The target was a tetratricopeptide repeat protein from Clostridium sporogenes.

Target sequence: MHIKRTYIYIELLEKIIKIDESDEYLYEEIINGYILLKEFKKAIEYCNRYFEKFKKSEKPYLLIMKIYFINKNRTKFNKVLEKLKESNIILNKDSLNLIKFWLEGEI

Starting minibinder sequence: SLAEPFAKKGEKAAEKNAKAGGDIFVVAAEEFIKSEVPVEEVDKLVDSMVEIAGDLGEPYAKLAKKNRDDPEKRLEAIKELADAFVEAVKKAQ

Here is the predicted structure of the unmutated complex.
Amino acid sequence: MHIKRTYIYIELLEKIIKIDESDEYLYEEIINGYILLKEFKKAIEYCNRYFEKFKKSEKPYLLIMKIYFINKNRTKFNKVLEKLKESNIILNKDSLNLIKFWLEGEI
Amino acid sequence: SLAEPFAKKGEKAAEKNAKAGGDIFVVAAEEFIKSEVPVEEVDKLVDSMVEIAGDLGEPYAKLAKKNRDDPEKRLEAIKELADAFVEAVKKAQ
Repeated sequence: MHIKRTYIYIELLEKIIKIDESDEYLYEEIINGYILLKEFKKAIEYCNRYFEKFKKSEKPYLLIMKIYFINKNRTKFNKVLEKLKESNIILNKDSLNLIKFWLEGEI
Repeated sequence: SLAEPFAKKGEKAAEKNAKAGGDIFVVAAEEFIKSEVPVEEVDKLVDSMVEIAGDLGEPYAKLAKKNRDDPEKRLEAIKELADAFVEAVKKAQ
């Protein structure tokens, strides 16, 4: 594992997102980087920033659900799923299939 | 390559905002120098910028590569190269 390279990547992404503030994909990259490092508290903190910046995006909900799936926390996974259902966000097929995959997995 | 993903982000951002593209190259180079990333990765960022900047950027690219052992002078040259890159992008738009 290239932990040093991953931290350099994340530090740069955190600077770049301040320069290119509208690039939603940078949030995904930062969050997935912290997930890879198993720094889930930081990953969730960035999910919250992502949600505040892009309130109509389903992506931060899916990323938090991914974290709870990895950690086998069914209670918190289901709680986030319920909040997503209450949000009135229309999910595309890929997002629905991903949720279905997680629900069929060992949670 | 550590440099390639950030060169692509700089080029992508430059399509929307030339200054943002240049700034991304500069912060990536600065971080690589600070983190003592091999000089070859910094040179890749330089090469990507000069590909777009052309003749406007060539003197600064040579200066950056000449000063590999002087991080401060190398970063100054890279900042000048980024300005040339930004100018070239604006001319192409």

All structures and outcomes described here were computed, and none was measured.

## Variant 1: K12R + K16R

With K12R + K16R, the binder's engagement with the target was predicted to be preserved. Both lysines, on the binder's first helix, formed salt bridges: K12 with target D23 and K16 with target D20. Arginine kept the bridge at position 16, whereas R12 lost its partner and only grazed target Y25. The bridge from position 12 therefore seemed dispensable. The starting design remained the parent.

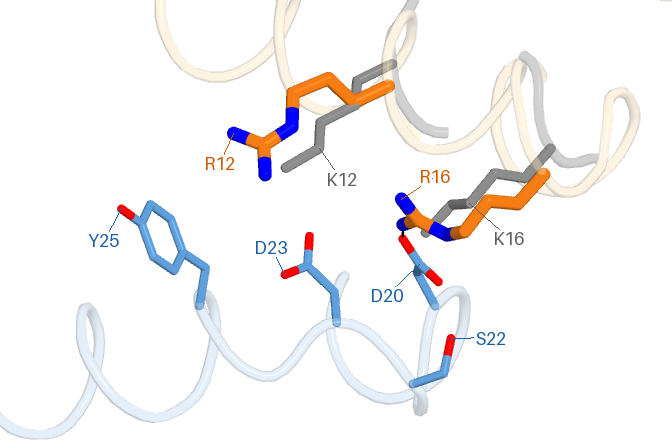
K12R and K16R near target D20, S22, D23 and Y25, with old side chains gray, new ones orange and target residues blue. Only one of the repeated predictions is pictured each time, with dashes for its possible hydrogen bonds; only those that persist from model to model count as bonds in the text.

## Variant 2: A13S + D23W + E31Q

The changes A13S + D23W + E31Q left the binder's predicted hold far looser. In the parent, A13 lay at the edge of target D20, while on the second helix the binder's D23 rested against target I19 and E31 paired with target K15. The variant could not be placed reliably on the target. A bulky tryptophan or the lost charge pair might have been responsible, but the effects could not be separated. The changes were dropped.

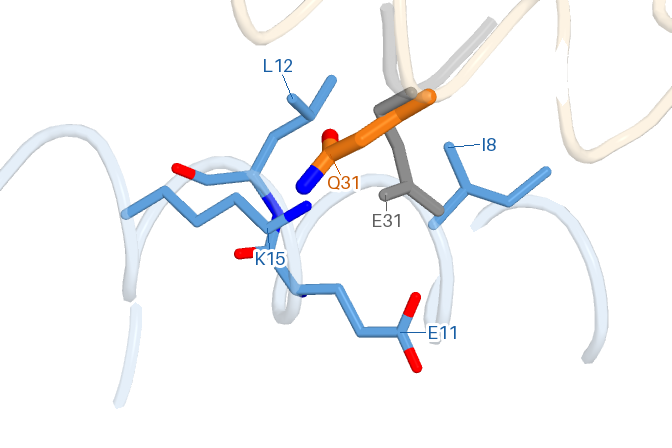
E31Q near target I8, E11, L12 and K15, with the variant laid onto the parent's pose.

## Variant 3: E31T

The E31T variant's modelled grip was tighter than the parent's. Glutamate had touched target L12 and bridged to K15, but it also sat close to the target's negative E11. The shorter, neutral threonine hydrogen-bonded to K15 without that repulsion. Elsewhere, binder V27 gained contact with L12, binder K34 no longer lay near the like-charged K15, and the bridge from binder K12 lapsed. Relief of repulsion and closer packing plausibly outweighed the lost salt bridges. This variant became the parent.

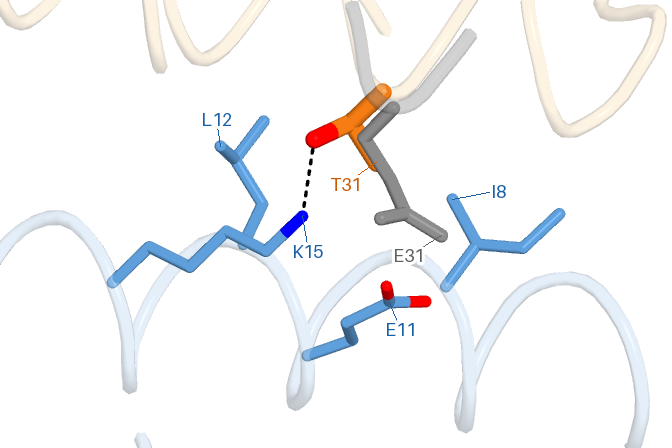
E31T beside target I8, E11, L12 and K15.

## Variant 4: P38E + F85W

P38E + F85W was computed to enhance affinity. In the loop after the binder's second helix, proline had made no lasting contact, whereas glutamate reached target R5 and formed a salt bridge. Position 85, in the fifth helix, stayed off the target with either ring. The bridge from binder K12 to target D23 also returned, and binder A13 settled against target D20. The new charge pair was the most direct explanation, although an indirect contribution from W85 could not be excluded. Both changes were carried forward.

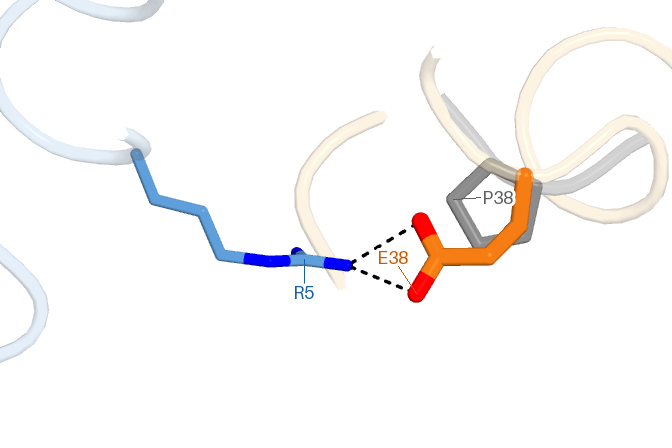
P38E and target R5.

## Variant 5: F25Y + K34E + R74K

For F25Y + K34E + R74K, the prediction was essentially no change in affinity. None of these binder positions had a steady contact in the parent, and positions 25 and 74 acquired none. E34, on the second helix, carried the charge to complement target K15 but only brushed it, apparently too little to matter. The parent was kept.

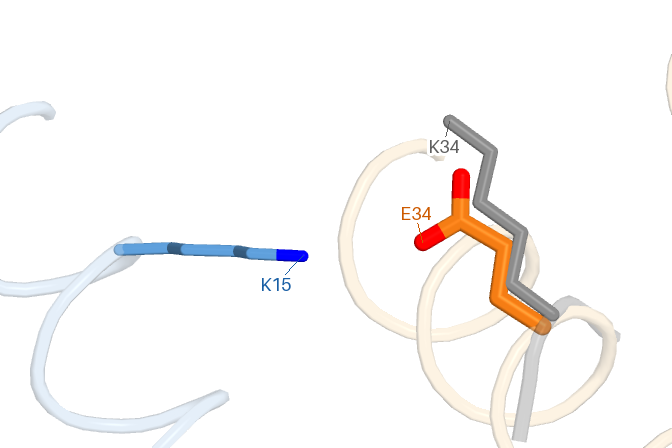
K34E and target K15.

## Variant 6: F6M + K16R + S35I

The F6M + K16R + S35I variant's predicted engagement faded. F6, on the binder's first helix, had covered a hydrophobic patch of target Y9, L12, L13 and I16; the flexible methionine missed L13. R16 preserved the lysine's bridge to target D20 and hydrogen bond to S22, and I35 touched target I8 as serine had. Binder K9 gained target I16, but binder A28 and V37 lost L12 and I8, respectively. Because K16R had been tolerated earlier, poorer packing from the other changes seemed the likelier cause. The variant was set aside.

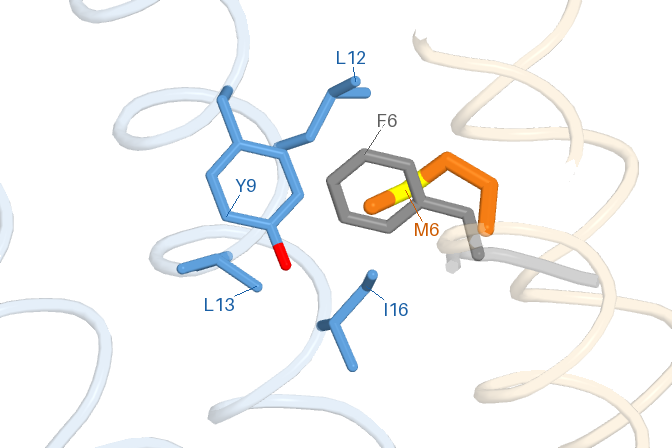
F6M against target Y9, L12, L13 and I16.

## Variant 7: I24L + T31Q

Once the binder took on I24L + T31Q, its engagement was expected to be severely impaired. In the parent's second helix, I24 fitted against target I16 and I19, and T31 touched L12 while hydrogen-bonding to K15. No dependable model of the complex emerged. Leucine branches differently from isoleucine, and glutamine is longer than threonine, so either could have upset a close fit. Neither was retained.

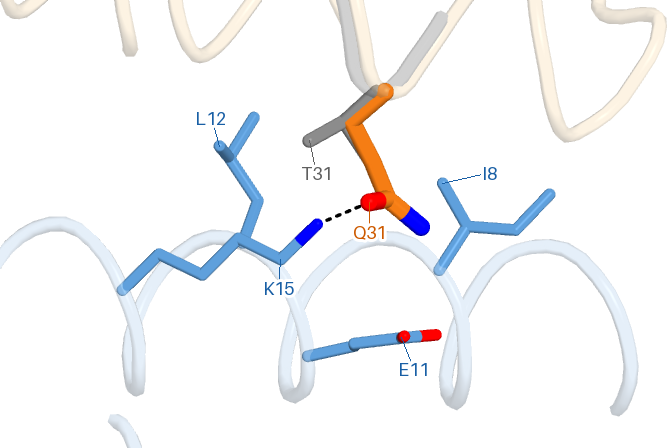
T31Q near target I8, E11, L12 and K15.

## Variant 8: F25Y

The single change F25Y made the computed hold neither tighter nor looser. This second-helix position had no steady target contact with or without the hydroxyl group. Binder F32 picked up a contact with target I8, to no evident benefit, and the parent stood.

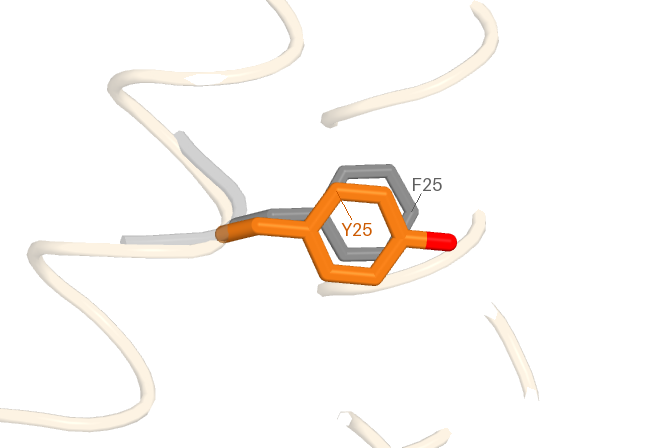
F25Y, with no target residue close enough to be drawn.

## Variant 9: L2R + I52V + L56K

The L2R + I52V + L56K variant's predicted grip was tighter than before. Near the binder's N terminus, L2 had lain against target R5 and Y9; arginine kept only R5, placing like charges together. Positions 52 and 56, in the third and fourth helices, stayed clear of the target. Binder F32, V37 and E38 gained packing on target Y9, K4 and R5, respectively, while binder P5 left Y9 and V27 left K15. The changed residues' own contacts did not explain the gain, which may have come from a subtle reseating. This variant became the parent.

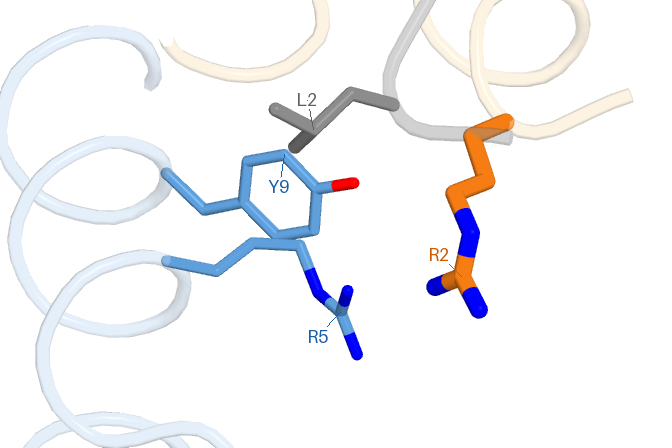
L2R beside target R5 and Y9.

## Variant 10: I24Y + V37D

I24Y + V37D was predicted to reduce affinity sharply. Binder I24 had nestled against target I16 and I19, and V37, in the loop, against target K4 and I8. The variant's position on the target was uncertain. Tyrosine may have been too large for the first site, or aspartate too polar beside I8, despite the nearby lysine. Both were discarded.

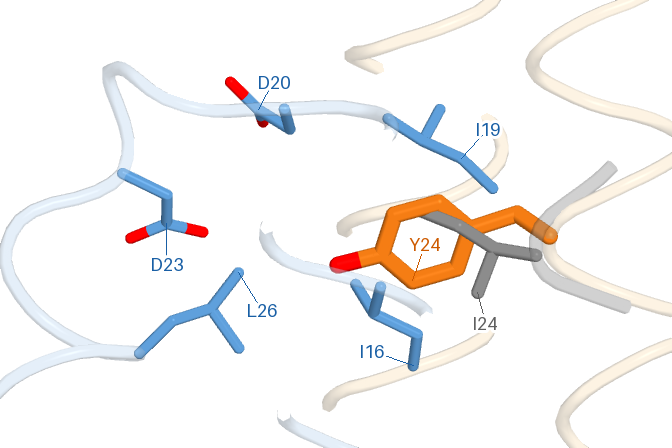
I24Y near target I16, I19, D20, D23 and L26.

## Variant 11: K9L + K16L + I24L

For K9L + K16L + I24L, the predicted outcome was a large loss of affinity. Binder K9 had done double duty, laying its aliphatic stem on target L13 and L26 while its amine paired with E29. Binder K16 had engaged target D20 and S22. Leucine could supply none of these polar interactions, and I24L again altered the shape facing target I16 and I19. With no trustworthy arrangement to inspect, the loss could not be apportioned. The parent was unchanged.

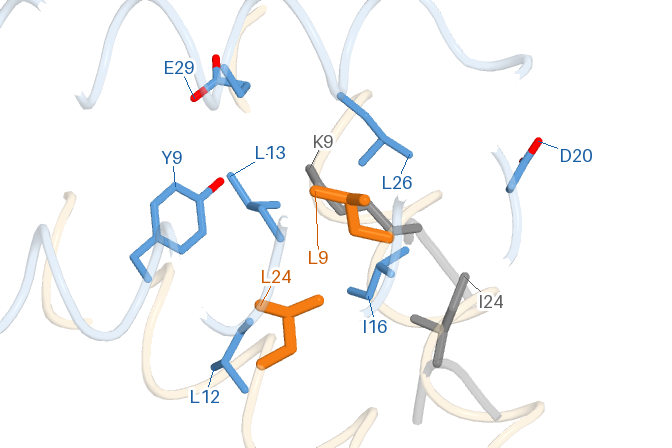
K9L and I24L near target L13, I16, L26 and E29.

## Variant 12: K9Y + T31L

The K9Y + T31L variant's modelled engagement fell steeply. The new tyrosine spread over target L13, I16, Y25 and L26 but gave up the bridge to E29. The new leucine touched target I8, E11 and L12 but could not hydrogen-bond to K15. Binder V27 shifted from L12 to K15, and V37 lost I8. Broader packing by the new side chains apparently could not make up for the lost polar partners and disturbed neighbours. The variant was not kept.

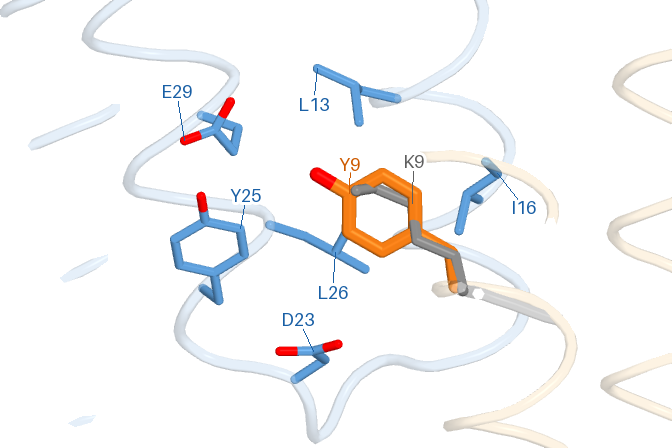
K9Y among target L13, I16, Y25, L26 and E29.

## Variant 13: F6Y + S35D

With F6Y + S35D, the binder's engagement was predicted to be greatly impaired. Tyrosine retained target Y9, L12 and I16 but, like methionine, missed L13. D35, on the second helix, still touched target I8. Packing was also lost between binder F32 and target L12, V37 and K4, and E38 and R5. A hydroxyl in the hydrophobic patch, or a carboxylate beside I8 and perhaps near target E11, could have unsettled the fit. Neither change was adopted.

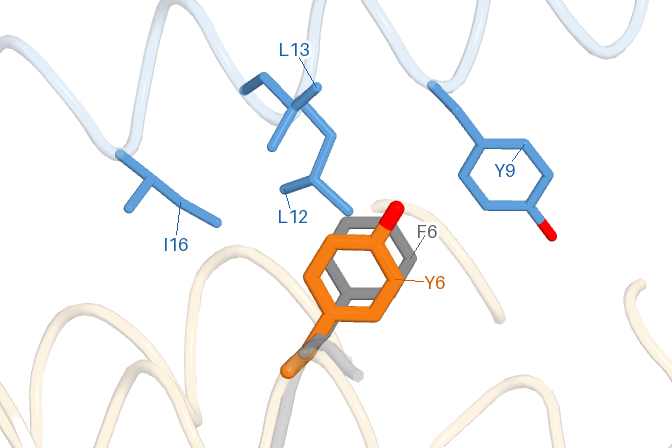
F6Y against target Y9, L12, L13 and I16.

## Variant 14: F6W + S35R

The changes F6W + S35R left the expected hold about as tight as before. Tryptophan covered the same target residues as phenylalanine, L13 included. R35 kept the contact with target I8 and added a salt bridge to E11. Full coverage of the patch may explain why this variant was tolerated, but the extra bridge brought no net gain. The parent was retained.

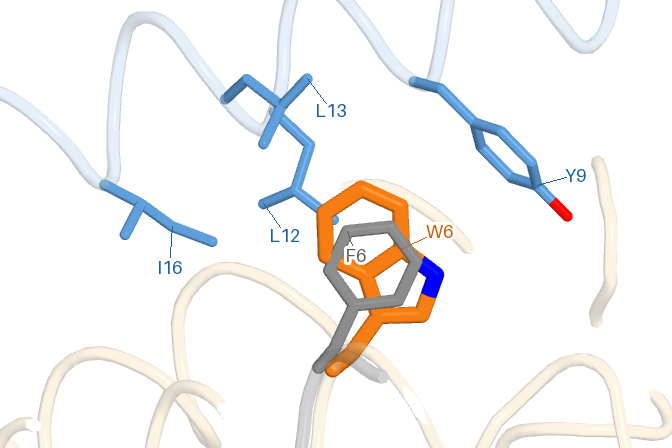
F6W against target Y9, L12, L13 and I16.

## Variant 15: I24R + S35A + E38N

The I24R + S35A + E38N variant's computed grip was much looser than before, and its placement on the target was unresolved. Arginine brought a long, charged side chain to the site facing target I16 and I19, and alanine trimmed the residue beside I8. Asparagine removed the charge of binder E38, which in the parent bridged to target R5, hydrogen-bonded to Y9 and lay against both. The changes at 24 and 38 seemed the likelier culprits, and all were dropped.

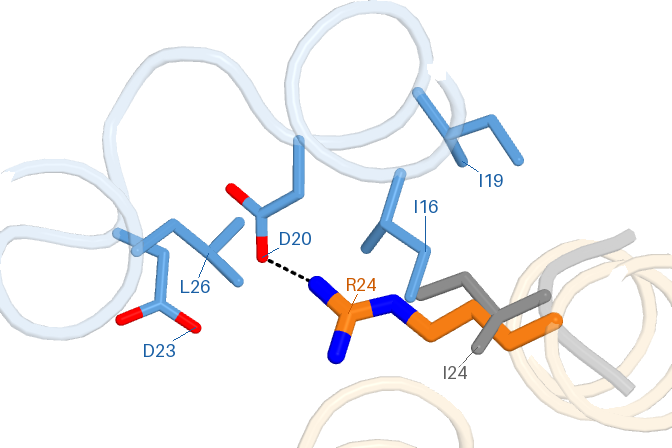
I24R near target I16, I19, D20, D23 and L26.

## Variant 16: K16D + F32L + E38V

K16D + F32L + E38V was predicted to be strongly affinity-reducing, and no credible complex was obtained. Aspartate put a negative charge where binder K16 had paired with target D20. Leucine removed the second-helix ring that lay on target Y9 and L12, and valine could not bridge to target R5. Any of these could have contributed, and the parent stood.

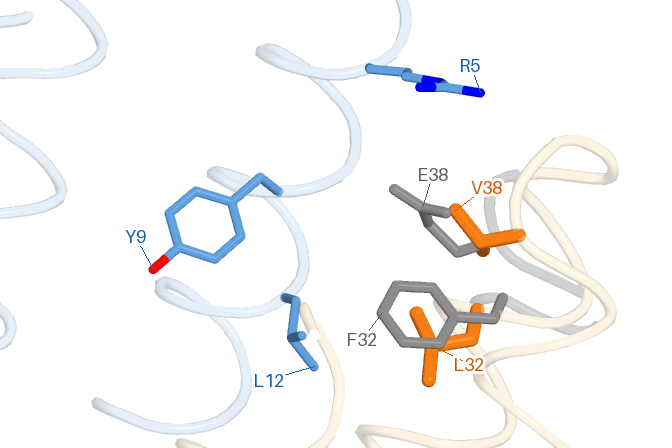
E38V and F32L near target R5, Y9 and L12.

## What the predictions favored

The best design was variant 9, which carried L2R + E31T + P38E + I52V + L56K + F85W and was predicted to bind far better than the start, with a confidently modelled interface.

Final sequence: SRAEPFAKKGEKAAEKNAKAGGDIFVVAAETFIKSEVEVEEVDKLVDSMVEVAGDKGEPYAKLAKKNRDDPEKRLEAIKELADAWVEAVKKAQ

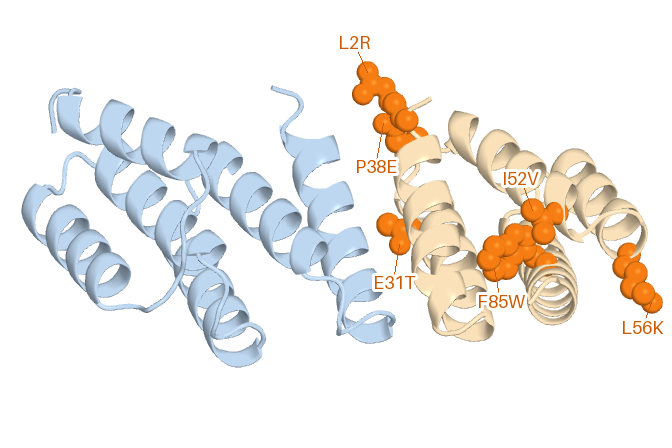
The final complex, with the target pale blue, the binder pale orange and side chains that differ from the start as orange spheres.

The predictions favored close hydrophobic packing along the target's I8, Y9, L12, L13, I16 and I19. Binder position 6 suited phenylalanine or tryptophan, which both reached L13. I24, V27, A28, F32 and V37 completed this surface. Every variant that replaced I24 fared far worse, although each carried other changes too.

Around that core, the predictions favored matched polar partners: binder K9 for target E29, lysine or arginine at 16 for target D20 and S22, and glutamate at 38 for target R5. Position 31 did best with the small, neutral threonine, which hydrogen-bonded to target K15 without repelling E11; this was the only gain traced to a single change.

The combinations to avoid were those that traded these polar partners for hydrophobic groups, reversed the charge at 16, or put polar groups into the hydrophobic contacts. Added salt bridges did not always help, and neither did broader packing that came at the cost of existing contacts.